# Shaping a nanobody's interface with YwsB

The starting design is a nanobody that rests against the strands and loops of YwsB, a cell wall-binding protein from Bacillus subtilis, using CDR1, CDR3 and part of its framework. All structures and binding effects here are model predictions, and experiments might show otherwise.

Target sequence: QQPETTVSIDDLYSYPIDSYLVSAEALNVRTKPSASSQKADTLHLGDSLKLISFSNADWAKVKYKNGKTGFVSTHYIVKAATTVKTKTKTKVYTSADGKSIKTLPADTSVSFLGWSKTNKGGFDFDWVFVDYGGTTGYMKTKDLHMTK

Starting nanobody: QLQLQESGPGLVKPSETLSLTCTVSGGSITKKNLAWGWIRQPPGKGLEWIGHINHSGSTKYNPSLENRVTISVDTSKNQFSLKLSSVTAADTAVYYCARGLYIGGKVYGLFGAYRGQGTLVTVSS

Structure prediction before any mutation:
């Protein structure tokens, strides 16, 4: 039996850098990074967003539709995969704050699949979820060259 | 609100078939632009994609597993399932069912927020 080539997770998630997609049926766009602030618009499942900045674990300022801006909950968006590189020799972990399972050399390309999650469902910016060689794991954000 | 729940035996004997069901509530499994999948995490290792099925019934499997994997849907019960045949100790893992976005022939966010809590399946004599 000839072993099959490992399918890269990148084939599932490739698209332009810094894009997010709406993962809820409907997502409110707010004027401030708060669920109690005024609703400015509504986005729908699969709509594309460009990240401007994160306000906190739970809110992102985004550009959407014809150049409009506003705030959306990070709970309901997903990151497109992109490629980033390790800054130094660095470890891959089983979970955020988990055990080390592998060490990668400096300047190693990995697929950035998304941010880790807090207990409340927002983004944990200290940890990224990555794929390397068809196996996924967690890496510390500070150990990666994050683009721009 | 969408919820996914894994169910099935937690103990499977070597050479037998691992069988899991994911029950979806708060959303329809047949909705366009969605895909439904299985991922797993063996002890001390990272997450591994197993496969997924889209709204039209089209499947895609991890090539390292594809000769042993079947993913199917039961639309009448709003469920999808995993069968992994000929299991060994290497198949011991926490198994998760998950929802991804299916857009332009690609699946996004399968490892994201819309997944079950996970169920441990141990392969042991």
């Amino acid at each position: 039996q000839q072993p099959e080539t490992t399918v890269s997770i990148d084939d599932l998630y490739s698209y332009p850098i810094d894009s997010y997609l709406v993962s809820a049926e409907a997502l409110n766009v707010r004027t401030k990074p708060s669920a109690s602030s005024q609703k400015a618009d509504t986005l729908h499942l699969g709509d594309s967003l460009k990240l401007i900045s994160f306000s906190n674990a739970d809110w992102a300022k985004v550009k959407y539709k014809n150049g409009k801006t506003g705030f959306v909950s990070t709970h309901y968006i997903v990151k497109a995969a992109t490629t980033v590189k390790t800054k130094t020799k660095t470890k891959v972990y089983t979970s955020a704050d988990g055990k080390s399972i592998k060490t990668l050399p400096a300047d190693t390309s990995v697929s950035f699949l998304g941010w880790s999650k807090t207990n409340k469902g927002g983004f944990d910016f200290d940890w990224v979820f990555v794929d390397y060689g068809g196996t996924t794991g967690y890496m510390k954000t500070k150990d990666l060259h994050m683009t721009k | 609100q969408l919820q996914l729940q894994e169910s099935g035996p937690g103990l499977v004997k070597p050479s037998e078939t691992l069988s899991l069901t994911c029950t979806v509530s708060g959303g329809s499994i047949t909705k366009k632009n969605l895909a439904w999948g299985w991922i797993r995490q063996p002890p001390g290792k990272g997450l591994e994609w197993i496969g997924h099925i889209n709204h039209s019934g089209s499947t895609k499997y991890n090539p390292s597993l594809e000769n042993r994997v079947t993913i199917s849907v039961d639309t009448s019960k709003n469920q999808f399932s995993l069968k992994l045949s000929s299991v060994t100790a290497a198949d011991t893992a926490v198994y998760y069912c998950a929802r991804g976005l299916y857009i332009g022939g690609k699946v996004y966010g399968l490892f994201g927020a819309y997944r079950g809590q996970g169920t441990l399946v141990t392969v042991s004599s």

Numbering is sequential along each chain, with no antibody scheme. In CDR1, K31 forms a salt bridge with target E25, and L34 touches target L45. In CDR3, L101 lies across target L21, S23 and L45, while F111 and framework L47 meet target F129 and T136. The starting design serves as the current lead until a mutant outranks it.

## CDR3 near target L21 and S23

Does Y108M help or hurt predicted binding? It hurts. Binder Y108 rests against target L21, whereas the methionine mutant cannot be placed reliably. The ring may steady the loop better than a flexible chain, though the uncertain pose cannot confirm that.

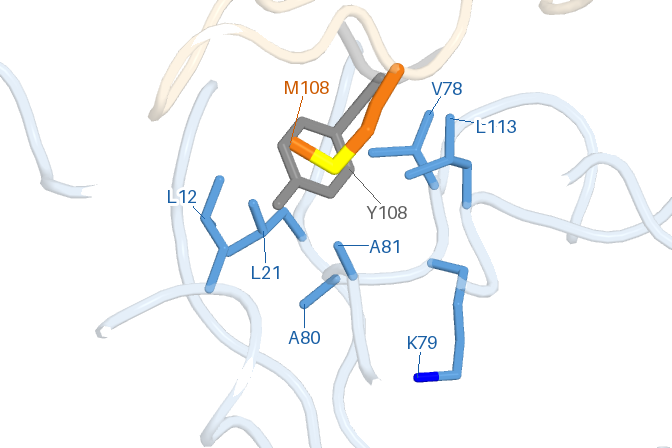
Y108M near target L21, V78 and A80, with the old binder overlaid on the new pose, the old side chain gray, the new orange and target residues blue. Dashes in these pictures mark polar contacts in a single prediction; the description keeps to bonds found in a majority of the models.

Would R99H with Y108D be expected to raise or lower binding relative to the current lead? Neither, most likely, so the lead stays. Binder 99 trades a hydrogen bond to the backbone of target S23 for one to E25 and contact with L45. D108 leaves target L21 and only grazes V78. The nanobody sits differently, so new contacts may offset lost ones.

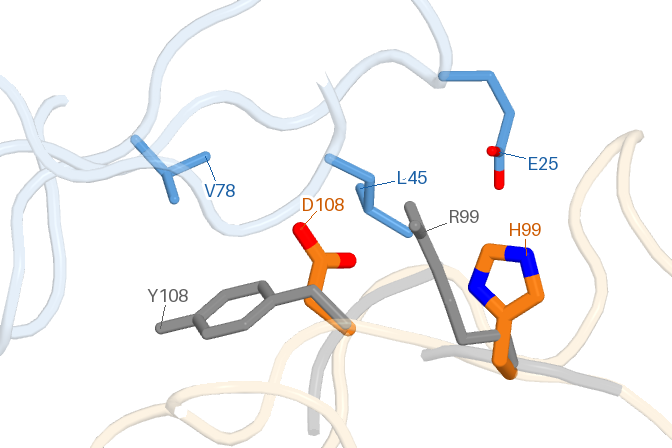
R99H and Y108D near target E25, L45 and V78, with the old binder overlaid on the new pose.

## Around target F129, K117 and E25

Is the nanobody a worse binder after G112L? No, it is predicted to bind far better, and this mutant becomes the current lead. Glycine makes no consistent contact, while leucine reaches target G114 and F129 as the pose shifts. It probably fills nonpolar space beside the aromatic ring, where the target's glycine leaves room.

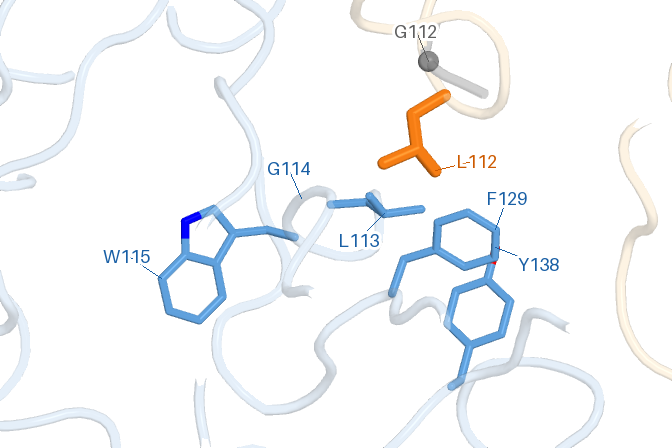
G112L with target G114, F129 and their neighbours.

Would K31R with A113E be a step backward? No, a predicted step forward, and both changes are kept. R31 preserves the salt bridge to target E25 and the contact with L45. Where A113 only brushes target V78, E113 lies against it, hydrogen-bonds to S23 and pairs with the charge of K117. These additions plausibly explain the gain, though this mutant alone cannot separate the changes.

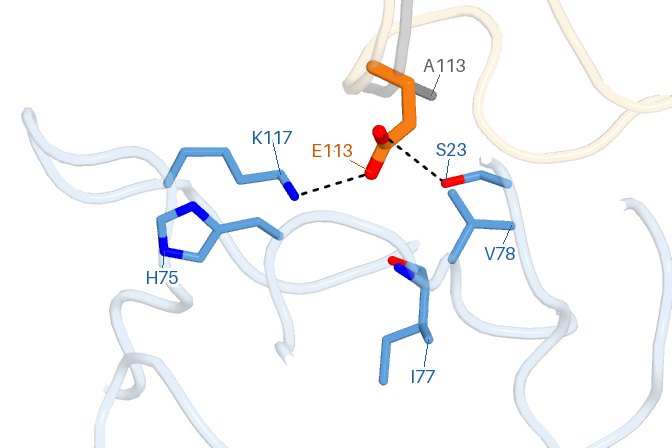
A113E with target S23, V78 and K117.

Does L112D help or hurt in the model? It hurts. Aspartate gains a salt bridge to target K117 and touches V78, but abandons G114 and F129. Binder E113 also loses target V78, while binder F111 picks up target L113. The charge pair seems a poor exchange for leucine's nonpolar fit.

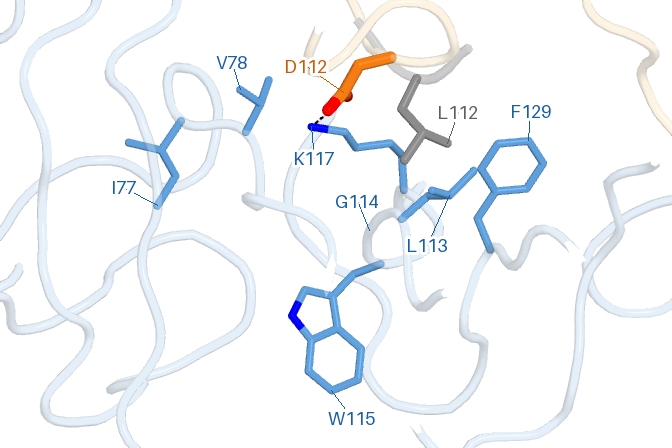
L112D with target V78, G114, K117 and F129.

## CDR1 and CDR3 around target L21 and L45

Should N33G, Y102N and I103V together raise or lower predicted binding? Raise it, most likely, and all three join the current lead. Binder positions 33 and 102 have no lasting target contact before or after. At 103, the smaller valine touches target L21 instead of G46. That hydrophobic pairing may help, as might altered loop shape, but no single change can take the credit.

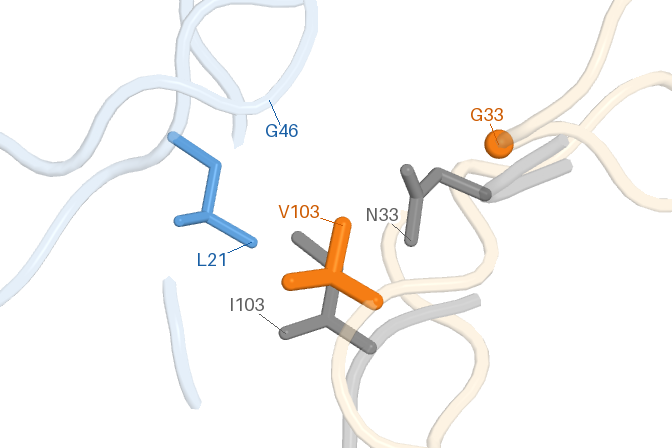
I103V and N33G, with target L21 and G46.

Is the L101N mutant a worse binder than the current lead? Yes, its modelled binding is weaker. Leucine spans target L21, S23, L45 and V78. Asparagine keeps S23 and hydrogen-bonds to the backbone of target V22, but loses the hydrophobic partners. That loss apparently outweighs both the bond and new contacts from binder W49 and H52 around target I9.

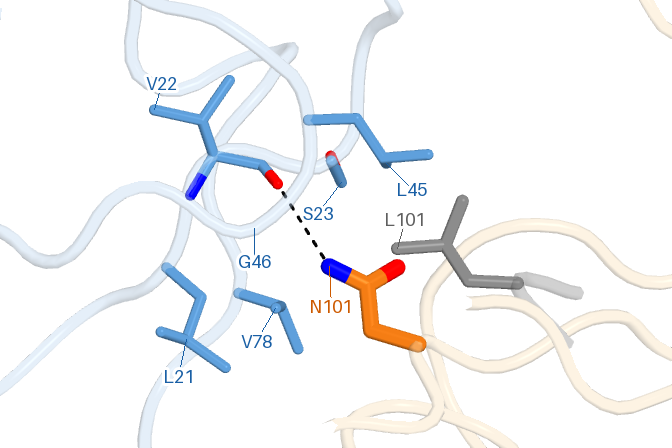
L101N with target L21, V22, S23, L45 and V78.

Would combining K32I, L101Y and Y108L be a step backward? Yes, predicted binding worsens sharply. In the current lead, K32 grazes target L45, L101 covers the hydrophobic patch, and Y108 meets target L21 and A80. The mutant finds no dependable placement. Tyrosine may crowd the patch, or the ring at 108 may be missed, but the cause is unresolved.

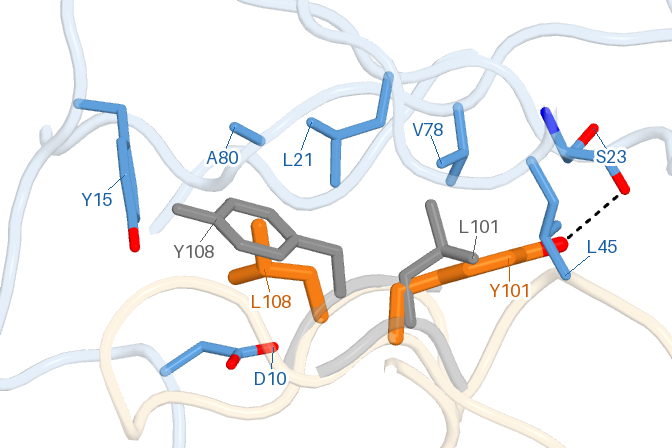
L101Y and Y108L near target L21, L45 and A80, with the old binder overlaid on the new pose.

Does Y114I help or hurt computed binding? Neither, and tyrosine stays. Binder Y114 only skims target S23 and Y76, and isoleucine holds no regular contact, while binder E113 settles against S23. This position appears to contribute little.

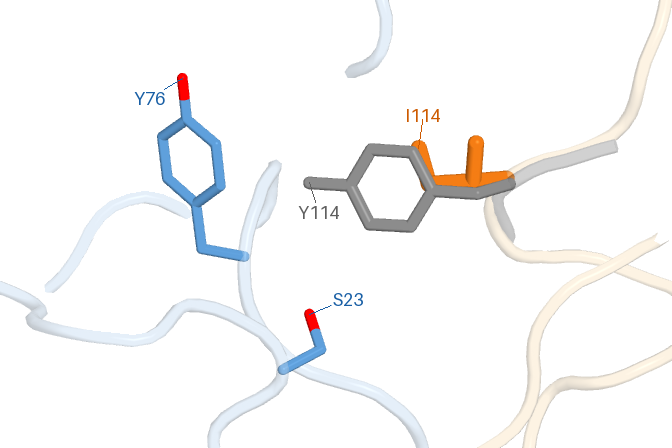
Y114I with target S23 and Y76.

## Across the binding face

Would L101F, Y108E and L112F be expected to raise or lower binding? Neither, so they are not adopted. Each keeps its predecessor's partners: F101 adds target G46, E108 a hydrogen bond to the backbone of target A81, and F112 target L113. However, framework Q41 loses its hydrogen bond to target T94, and binder R115 approaches the similarly charged target K117. Gains and costs may cancel.

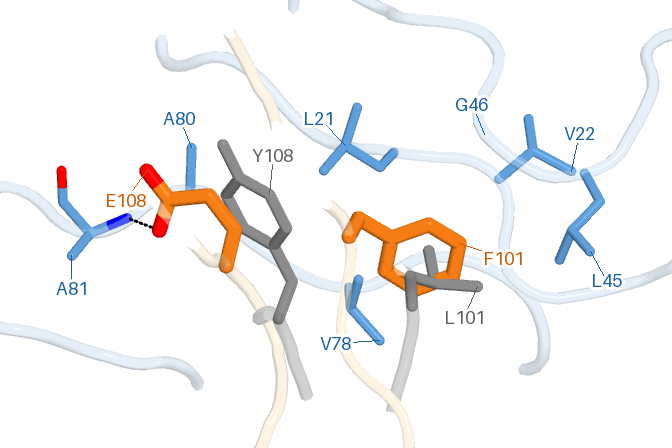
L101F and Y108E with target L21, G46, A80 and A81.

Is the nanobody a worse binder after K32L, L34V and L101F? Yes, it is predicted to bind far worse. Binder 32 loses its faint touch on target L45, and the shorter V34 scarcely reaches that residue. F101 here misses target L21, and binder Q41 again loses its bond. Despite new contacts elsewhere, thinner coverage of the hydrophobic patch is a plausible cause, with no one change isolated.

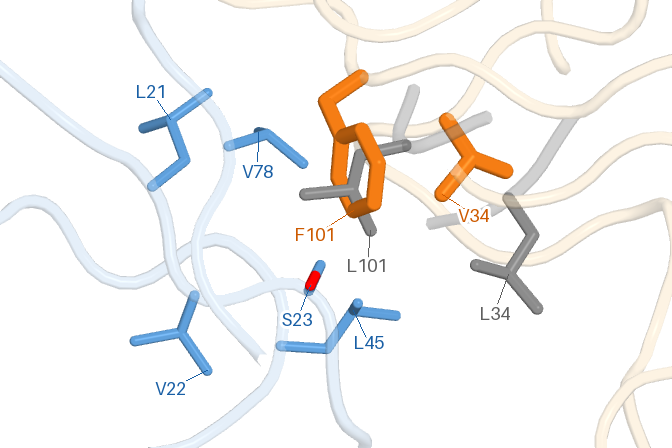
L101F and L34V with target L21, S23, L45 and V78.

Would L112F alone be a step backward? Yes, modelled binding worsens. Phenylalanine keeps target G114 and F129 and adds W115 and Y138, so the contacts do not explain the decline. The rigid ring may simply fit less comfortably than leucine.

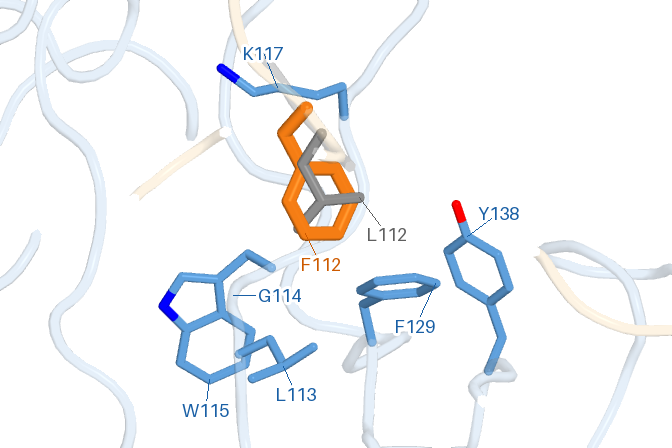
L112F with target G114, W115, F129 and Y138.

Does R31K with F111L help or hurt? It hurts predicted binding. Lysine retains the salt bridge to target E25, but L111 keeps only target F129, losing T136. Binder Q41 loses its bond too, although binder K106 gains hydrogen bonds to target D11 and S14. The smaller side chain at 111 is the likelier cause.

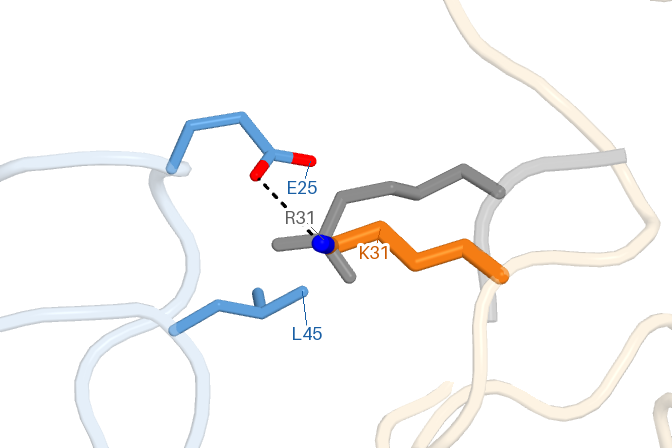
R31K with target E25 and L45.

Would R31K alone be expected to raise or lower binding? It would likely leave it unchanged, and arginine stays. Either residue pairs with target E25 and touches L45, though binder L101 slips off target S23 in this mutant. This points to F111L as the source of the preceding loss, and to A113E as the source of the earlier gain.

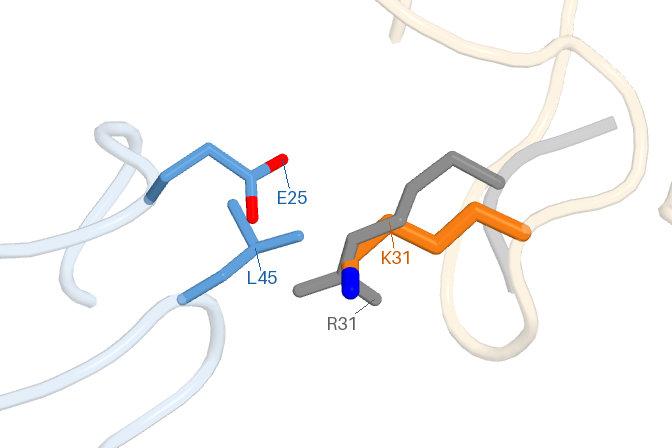
R31K beside target E25 and L45.

Is the L112M mutant a worse binder than the current lead? Yes, its computed binding is weaker. Methionine holds target F129 but loses G114, and new contacts from binder W49 and H52 around target I9 do not compensate. Leucine's branched shape seems to matter as well as its hydrophobicity.

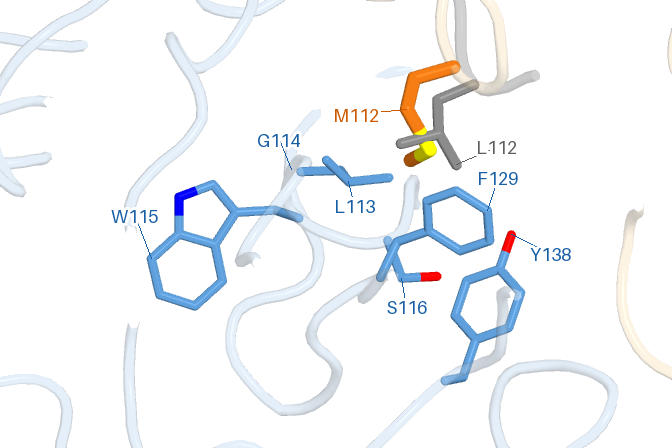
L112M with target G114, W115 and F129.

## The whole interface

The best design carries K31R, N33G, Y102N, I103V, G112L and A113E. Its interface is modelled with confidence, and it is predicted to bind far better than the start.

Final nanobody: QLQLQESGPGLVKPSETLSLTCTVSGGSITRKGLAWGWIRQPPGKGLEWIGHINHSGSTKYNPSLENRVTISVDTSKNQFSLKLSSVTAADTAVYYCARGLNVGGKVYGLFLEYRGQGTLVTVSS

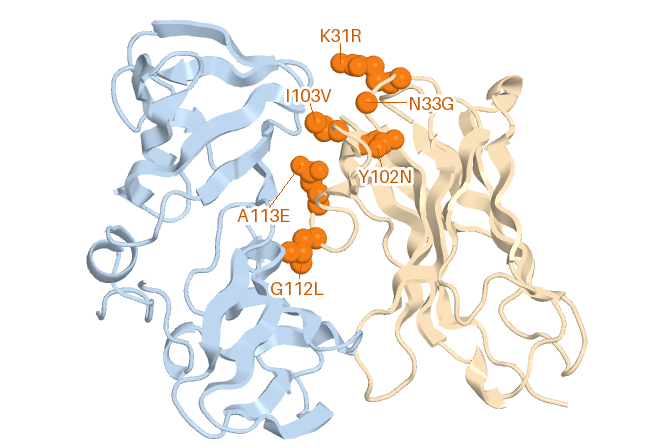
The final complex, with the target pale blue, the binder pale orange and side chains that differ from the start as orange spheres.

The predictions favor well-fitted nonpolar side chains on two patches. For target L21, L45 and V78, that means leucine at binder 101, supported by L34, V103 and Y108. Around target G114, F129 and T136, it means leucine at 112 and probably phenylalanine at 111, beside framework L47.

Among polar contacts, the favored design has a positive residue at 31 facing target E25, R99 and E113 hydrogen-bonding to target S23, and Q41 bonding to the backbone of target T94. Binder 114 appears tolerant. The predictions argue against asparagine at 101, methionine at 108, and glycine, aspartate, methionine or phenylalanine as lone replacements at 112. On these patches, an added hydrogen bond or salt bridge does not appear to repay the loss of a well-placed leucine.